The starting design was a 94-residue minibinder with four helices, modelled against an addiction module protein from Caulobacteraceae.

Target sequence: MVDRAPHPDACLNDREFEALANGVLAPAALERLRAQVQGVLDDPSGGLSHDEVWSRLERRMKRAARAA

Starting design: MSEESKKILRRVSRLLVRNLKEGKYSLLDVMALFNGLVMSIAVREAGEVPSPISEFLNDVVKALNNSKSKEEAIELVERYTEYAIMNMEVVFSQ

The binder's first helix lay against target Phe17, Leu20 and Ala21. Its second covered the target from Asp14 to Val37, with binder Arg44 and Asp29 forming salt bridges to target Asp14 and Arg34. The third ran past target Val40, Leu48 and Val53, bringing its acidic residues to target Arg56 and Arg60. The fourth rested on target His50, Trp54, Leu57 and Met61.

All the structures and binding effects described here were computed, and none was measured.

## Variant 1: Met39Gln

Met39Gln, in the binder's second helix, was predicted to be tolerated. The methionine had only grazed target Ala10, Cys11, Leu33 and Gln36, whereas the glutamine formed a hydrogen bond to Gln36. An amide suits a polar neighbour, but a bond that must compete with water often yields little net gain. The starting design remained the best design so far.

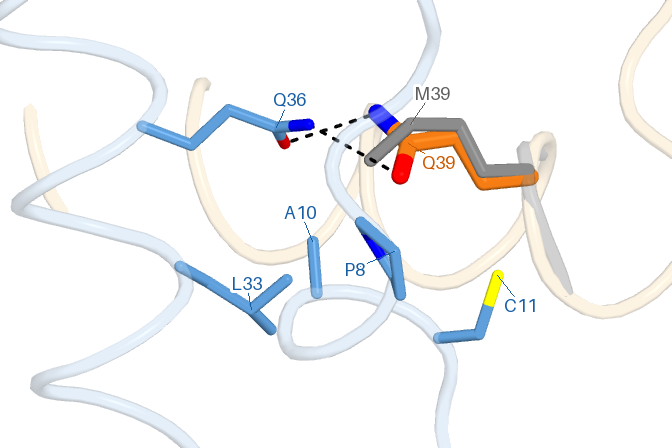
Met39Gln near target Ala10, Cys11, Leu33 and Gln36, with the old side chain gray, the new one orange and target residues blue. Throughout, dashed lines are the polar contacts of just the one model drawn; the description keeps to bonds found in a majority of the models.

## Variant 2: Ala63Ser

Ala63Ser, in the third helix, was predicted to improve binding and was carried forward. Serine packed against target Leu48 just as alanine had. The new contacts appeared on the binder's fourth helix, where Arg79 and Tyr83 gained hydrogen bonds to target His50 and Tyr80 packed against it. The small hydroxyl-bearing side chain may have helped this region settle around the histidine, although its own contacts did not explain the gain.

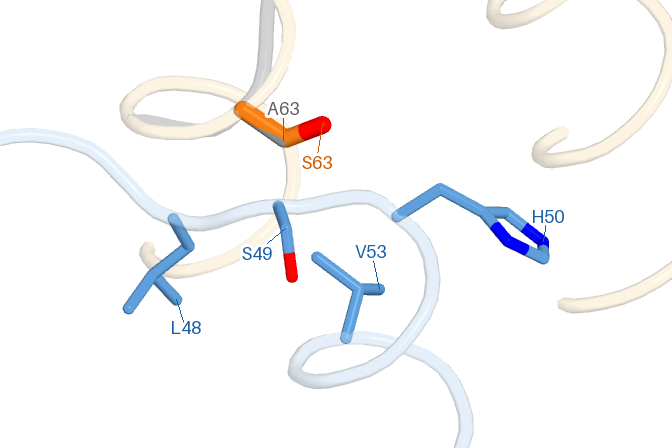
Ala63Ser beside target Leu48, Ser49, His50 and Val53.

## Variant 3: Leu15Arg

With Leu15Arg, in the first helix, the design was expected to be a stronger binder. Leucine had simply rested on target Gly23. Arginine kept that contact and added hydrogen bonds to the backbone of target Leu20 and Gly23. Where a helix gives way to a loop, as the target's did here, backbone carbonyls are often left without partners, and arginine's long, donor-rich side chain was probably well placed to satisfy them. This became the best design so far.

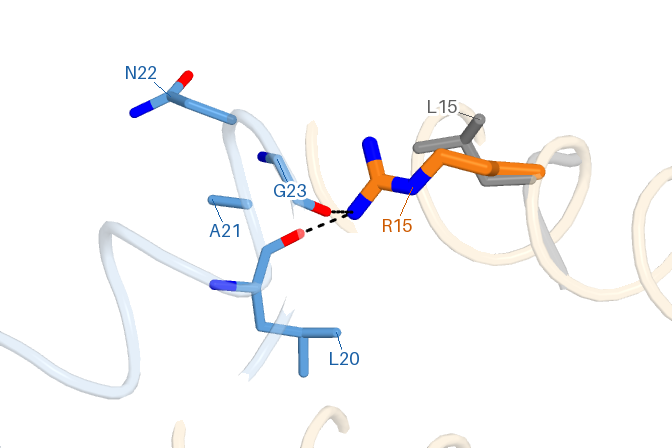
Leu15Arg next to target Leu20, Ala21, Asn22 and Gly23.

## Variant 4: Lys7Arg

Lys7Arg scored about level with the best design so far and was not kept. Neither side chain at this first-helix position made a lasting contact with the target, and the swap preserved the positive charge. Binder Ser63 lost its packing on target Leu48, with no evident cost.

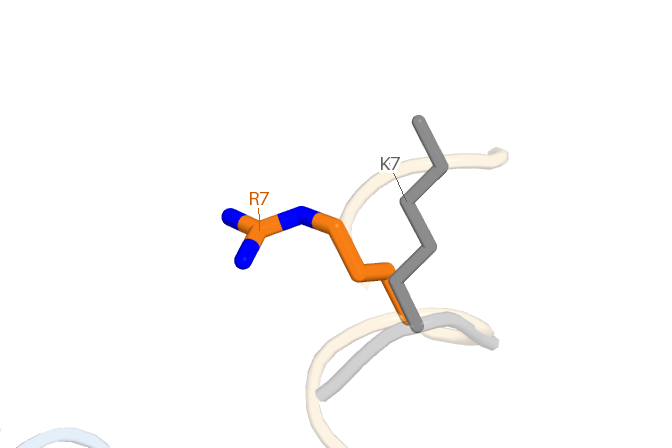
Lys7Arg, with no target residue close enough to be drawn.

## Variant 5: Ser63Leu

Ser63Leu was predicted to be severely damaging. Serine had sat against target Leu48, while the larger leucine reached target Ser49, His50 and Val53. Meanwhile its neighbours in the third helix lost packing: binder Phe56 with target Val53, binder Val61 with target Val40, and binder Lys62 with target Leu48. A few contacts formed elsewhere, including binder Asp59 against target Arg56, but did not compensate.

Since alanine and serine had both fitted, the likely problem was bulk that disturbed the seating of the helix. Serine stayed.

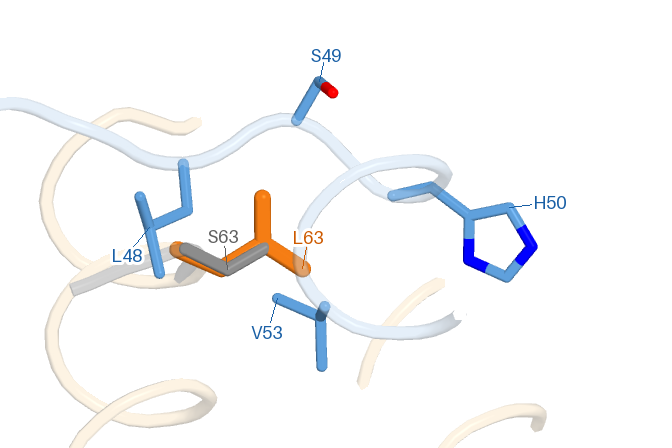
Ser63Leu among target Leu48, Ser49, His50 and Val53.

## Variant 6: Val12Leu

Val12Leu, in the first helix, was predicted to weaken binding, so valine was retained. Both residues packed on target Leu20 and Ala21, and binder Leu37 even gained a contact with target Phe17. The contacts therefore offered no clear explanation. Possibly the shorter valine already filled the available space and leucine fitted less comfortably.

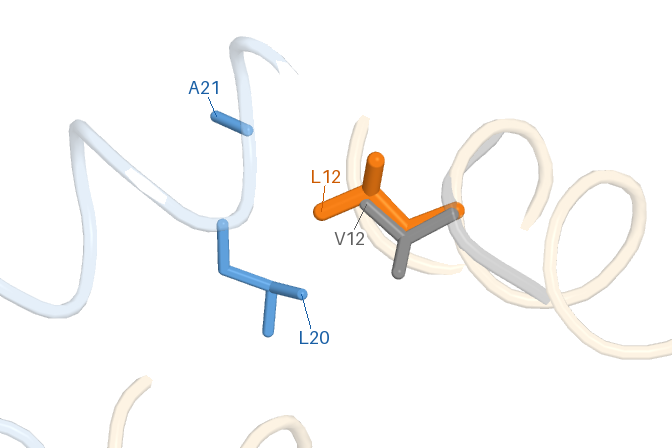
Val12Leu against target Leu20 and Ala21.

## Variant 7: Ala32Ser

Ala32Ser left predicted binding essentially unchanged. Serine took over alanine's packing between the binder's second helix and target Leu33 and Arg34. There seemed to be room for a hydroxyl, but it found no hydrogen-bond partner on the target, and the swap was not adopted.

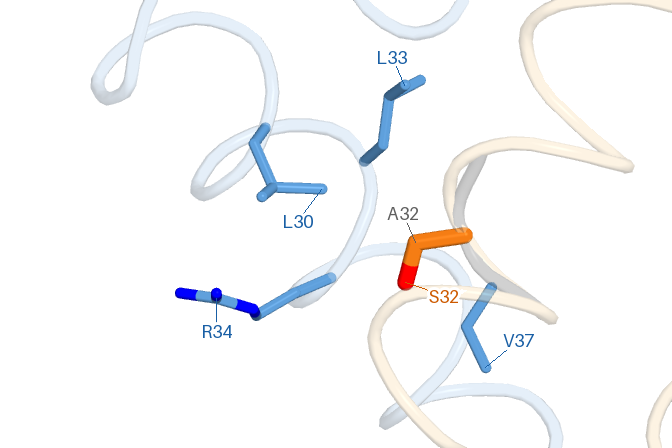
Ala32Ser facing target Leu30, Leu33, Arg34 and Val37.

## Variant 8: Tyr83Phe

Tyr83Phe, in the fourth helix, scored below the best design so far. Phenylalanine preserved the ring's packing on target His50, Trp54 and Leu57, but without the hydroxyl it could not hydrogen-bond to His50. Binder Tyr80 picked up a bond to that histidine and binder Lys62 touched target Gly47, while binder Ser63 lost target Leu48.

Because the two side chains differ only by the hydroxyl, the result suggested that this group was useful and that the bond from binder Tyr80 was an incomplete substitute. Tyr83 was kept.

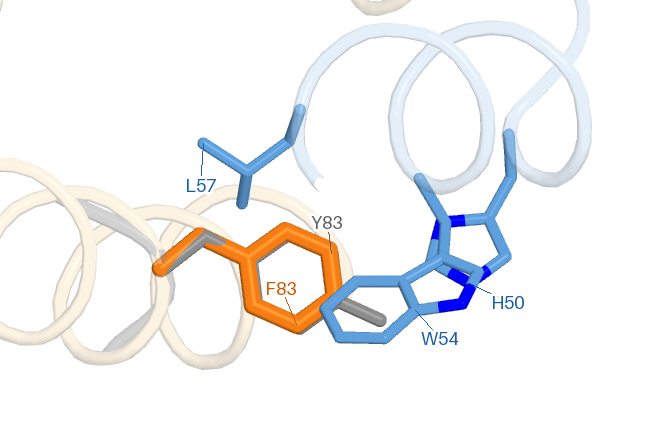
Tyr83Phe with target His50, Trp54 and Leu57.

## Variant 9: Lys62Ile

Lys62Ile, in the third helix, was expected to give a much weaker binder and was discarded. Lysine had done two jobs, packing on target Val40 and Leu48 while hydrogen-bonding to target Ser45. Isoleucine, shorter and without a polar tip, only brushed target Val40, Leu48 and Val53.

The losses spread: binder Ser63 left target Leu48, and binder Arg79 and Tyr80 lost contacts with target His50. Lysine's reach and terminal amine probably helped anchor the target loop leading into that histidine.

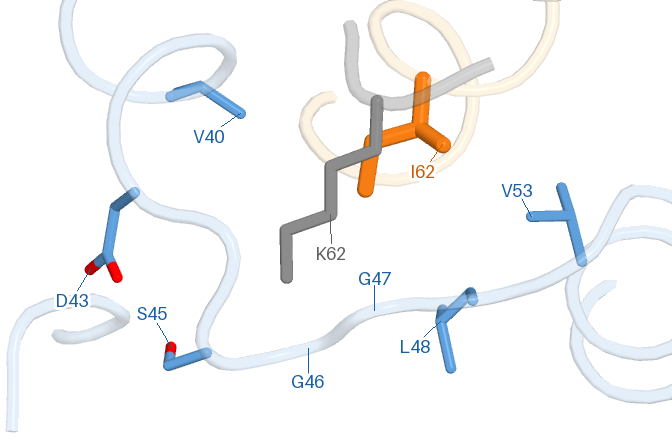
Lys62Ile near target Val40, Asp43, Ser45, Leu48 and Val53.

## Variant 10: Asp59Glu + Val61Ala + Lys62Arg

Together, Asp59Glu + Val61Ala + Lys62Arg were predicted to impair binding. All lay in the binder's third helix. Asp59 had formed salt bridges with target Arg56 and Arg60, but glutamate turned to hydrogen-bond with target His50. Val61 had packed on target Val37, Val40 and Leu41, a hydrophobic patch that alanine scarcely reached. Arginine exchanged lysine's contacts with target Val40, Ser45 and Leu48 for packing and a backbone hydrogen bond at target Gly46.

Binder Glu55 also lost its salt bridge to target Arg60. Lost charge pairing and thinner packing were both plausible causes, but no single swap could be blamed. None was carried forward.

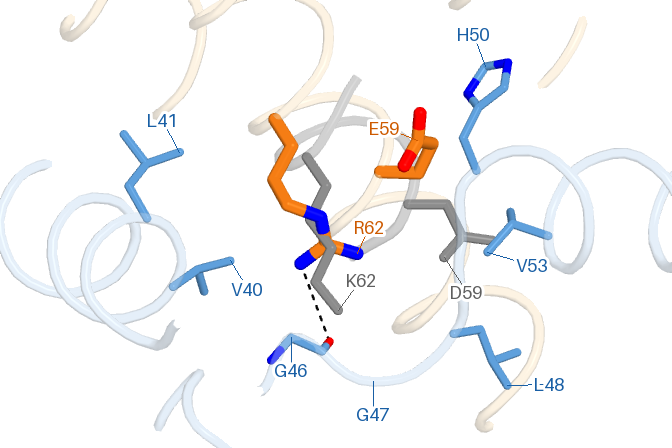
Asp59Glu and Lys62Arg near target Val40, Gly46, Leu48, His50 and Val53.

## Variant 11: Ala32Arg

Ala32Arg scored far below the best design so far. Where alanine had packed on target Leu33 and Arg34, arginine spread onto target Leu30 and Val37 as well, bringing its positive charge close to that of Arg34. Binder Leu28 lost its packing on target Arg34 and Val37, and binder Arg15 lost its bond to the backbone of target Leu20.

Given that serine had been tolerated in this second-helix position, crowding and charge repulsion were likelier causes than polarity itself. Alanine remained.

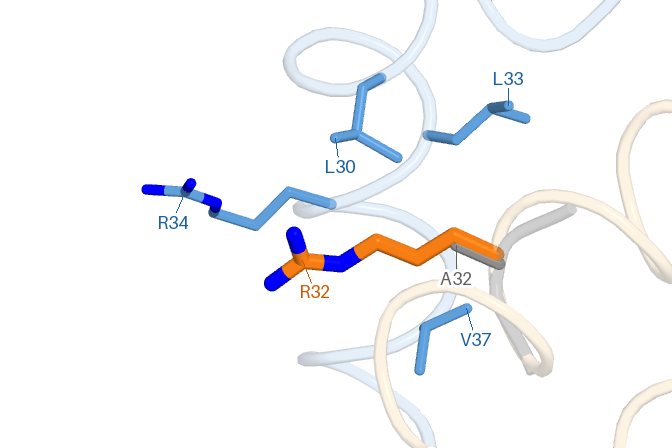
Ala32Arg beside target Leu30, Leu33, Arg34 and Val37.

## Variant 12: Ser54Glu

Ser54Glu was predicted to be neutral. Although it sat in the third helix next to interface residues, neither serine nor glutamate engaged the target consistently. The added negative charge apparently had nothing to pair with, and the swap was left out.

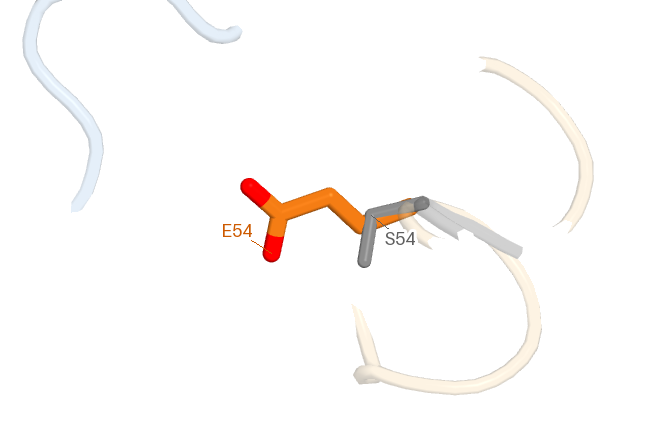
Ser54Glu, with no target residue within drawing range.

## Variant 13: Met86Phe

Met86Phe, in the fourth helix, was expected to make a weaker binder. Methionine had touched both target Trp54 and target Met61, but phenylalanine kept only Met61. A flexible chain can bend to fit between neighbours in ways that a rigid ring cannot, which may explain why the larger hydrophobic residue did less. Methionine was retained.

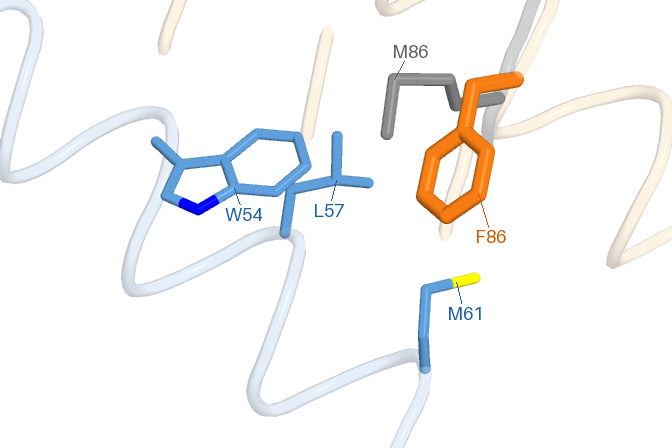
Met86Phe near target Trp54, Leu57 and Met61.

## Variant 14: Met39Gln + Val43Glu + Asn87Leu

Met39Gln + Val43Glu + Asn87Leu was predicted to be advantageous and became the best design so far. In the binder's second helix, Gln39 again replaced glancing contacts with a hydrogen bond to target Gln36, and Glu43 packed on target Cys11 as valine had. In the fourth, Leu87 took over asparagine's contact with target Leu57, putting a nonpolar side chain against a nonpolar partner.

Elsewhere, binder Arg11 gained a hydrogen bond to target Asn22, binder Ile8 touched target Ala21 and binder Val90 touched target Ala64, while binder Asp59 lost target Val53. Met39Gln alone had made no difference on the starting design, and the other swaps were not tried singly, so the credit belonged to the combination.

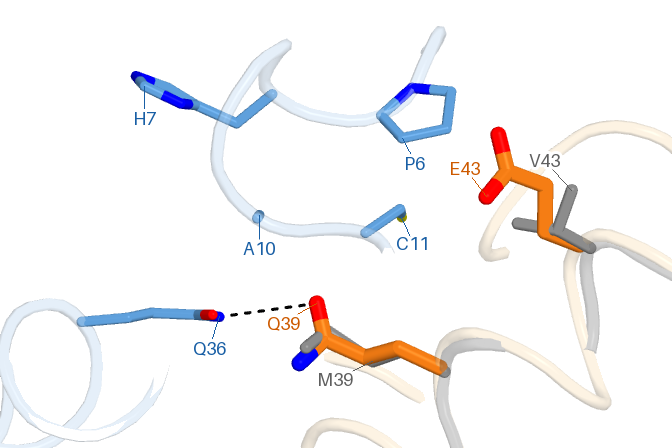
Met39Gln and Val43Glu near target Pro6, His7, Ala10, Cys11 and Gln36.

## Variant 15: Arg79His

Arg79His, in the fourth helix, was predicted to be tolerated but brought no gain and was not kept. Arginine's hydrogen bond to target His50 gave way to packing against the same residue. Binder Ser40 gained a bond to the backbone of target Leu12, and binder Asp59 regained target Val53. The arginine's bond thus seemed replaceable, perhaps because these other contacts made up for it.

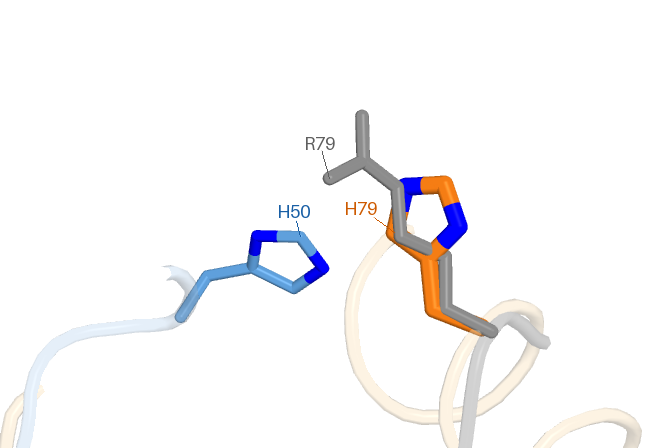
Arg79His beside target His50.

## Variant 16: Asn35Val

Asn35Val scored on a par with the best design so far. In the second helix, valine packed on target Val37, which asparagine had only skimmed, while binder Ile8 lost its contact with target Ala21. The hydrophobic match was reasonable but apparently too small a gain to matter, and asparagine stayed.

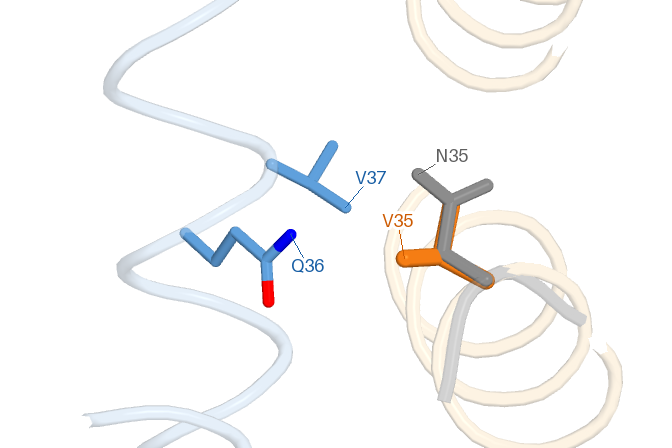
Asn35Val next to target Gln36 and Val37.

## Variant 17: Glu43Ile

Glu43Ile was predicted neither to strengthen nor to weaken binding, and it was not adopted. Glutamate had packed on target Cys11, whereas isoleucine made no persistent target contact. Binder Arg44 gained a salt bridge to target Glu18, and binder Ile8 again lost target Ala21. This second-helix position therefore did not appear to need its negative charge.

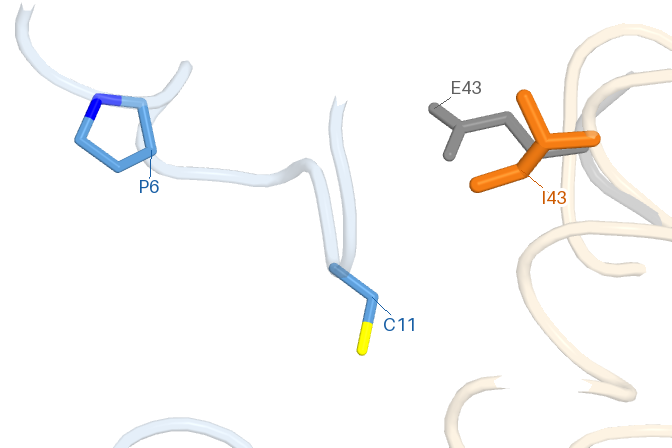
Glu43Ile near target Pro6 and Cys11.

## The overall best design

The best design was variant 14, carrying Leu15Arg + Met39Gln + Val43Glu + Ala63Ser + Asn87Leu. It scored far above the starting design, and its interface was predicted with confidence.

Final design: MSEESKKILRRVSRRLVRNLKEGKYSLLDVMALFNGLVQSIAEREAGEVPSPISEFLNDVVKSLNNSKSKEEAIELVERYTEYAIMLMEVVFSQ

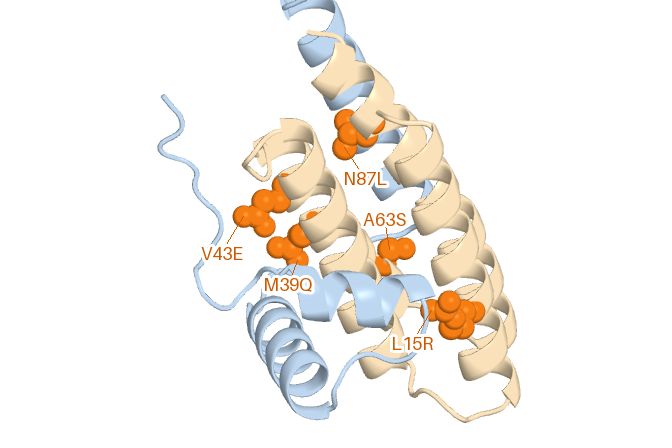
The final complex, with the target pale blue, the binder pale orange and the side chains that differ from the start as orange spheres.

## What this target wants from a binder

The predictions favored a hydrophobic surface of closely fitted side chains. On the binder, valine did better than leucine at position 12, against target Leu20 and Ala21, and methionine did better than phenylalanine at 86, between target Trp54 and Met61. Binder positions 32 and 63 called for small residues, with alanine or serine at 32 and serine preferred at 63.

They also favored polar groups that reached specific partners: binder Arg15 for the target backbone around Leu20 to Gly23, binder Lys62 for target Ser45 with its chain along Val40 and Leu48, and binder Tyr83 for target His50. Binder Asp59, paired with target Arg56 and Arg60, and binder Val61, on the patch around target Val40, looked worth preserving, though they were changed only as part of a group. Binder Gln39, Glu43 and Leu87 were likewise favored only as a set. Binder positions 7, 35, 43, 54 and 79 each accepted an alternative with little predicted effect.

The changes to avoid, according to the predictions, were bulk at binder position 63, a large positive residue at binder position 32 beside target Arg34, and a short nonpolar replacement for binder Lys62.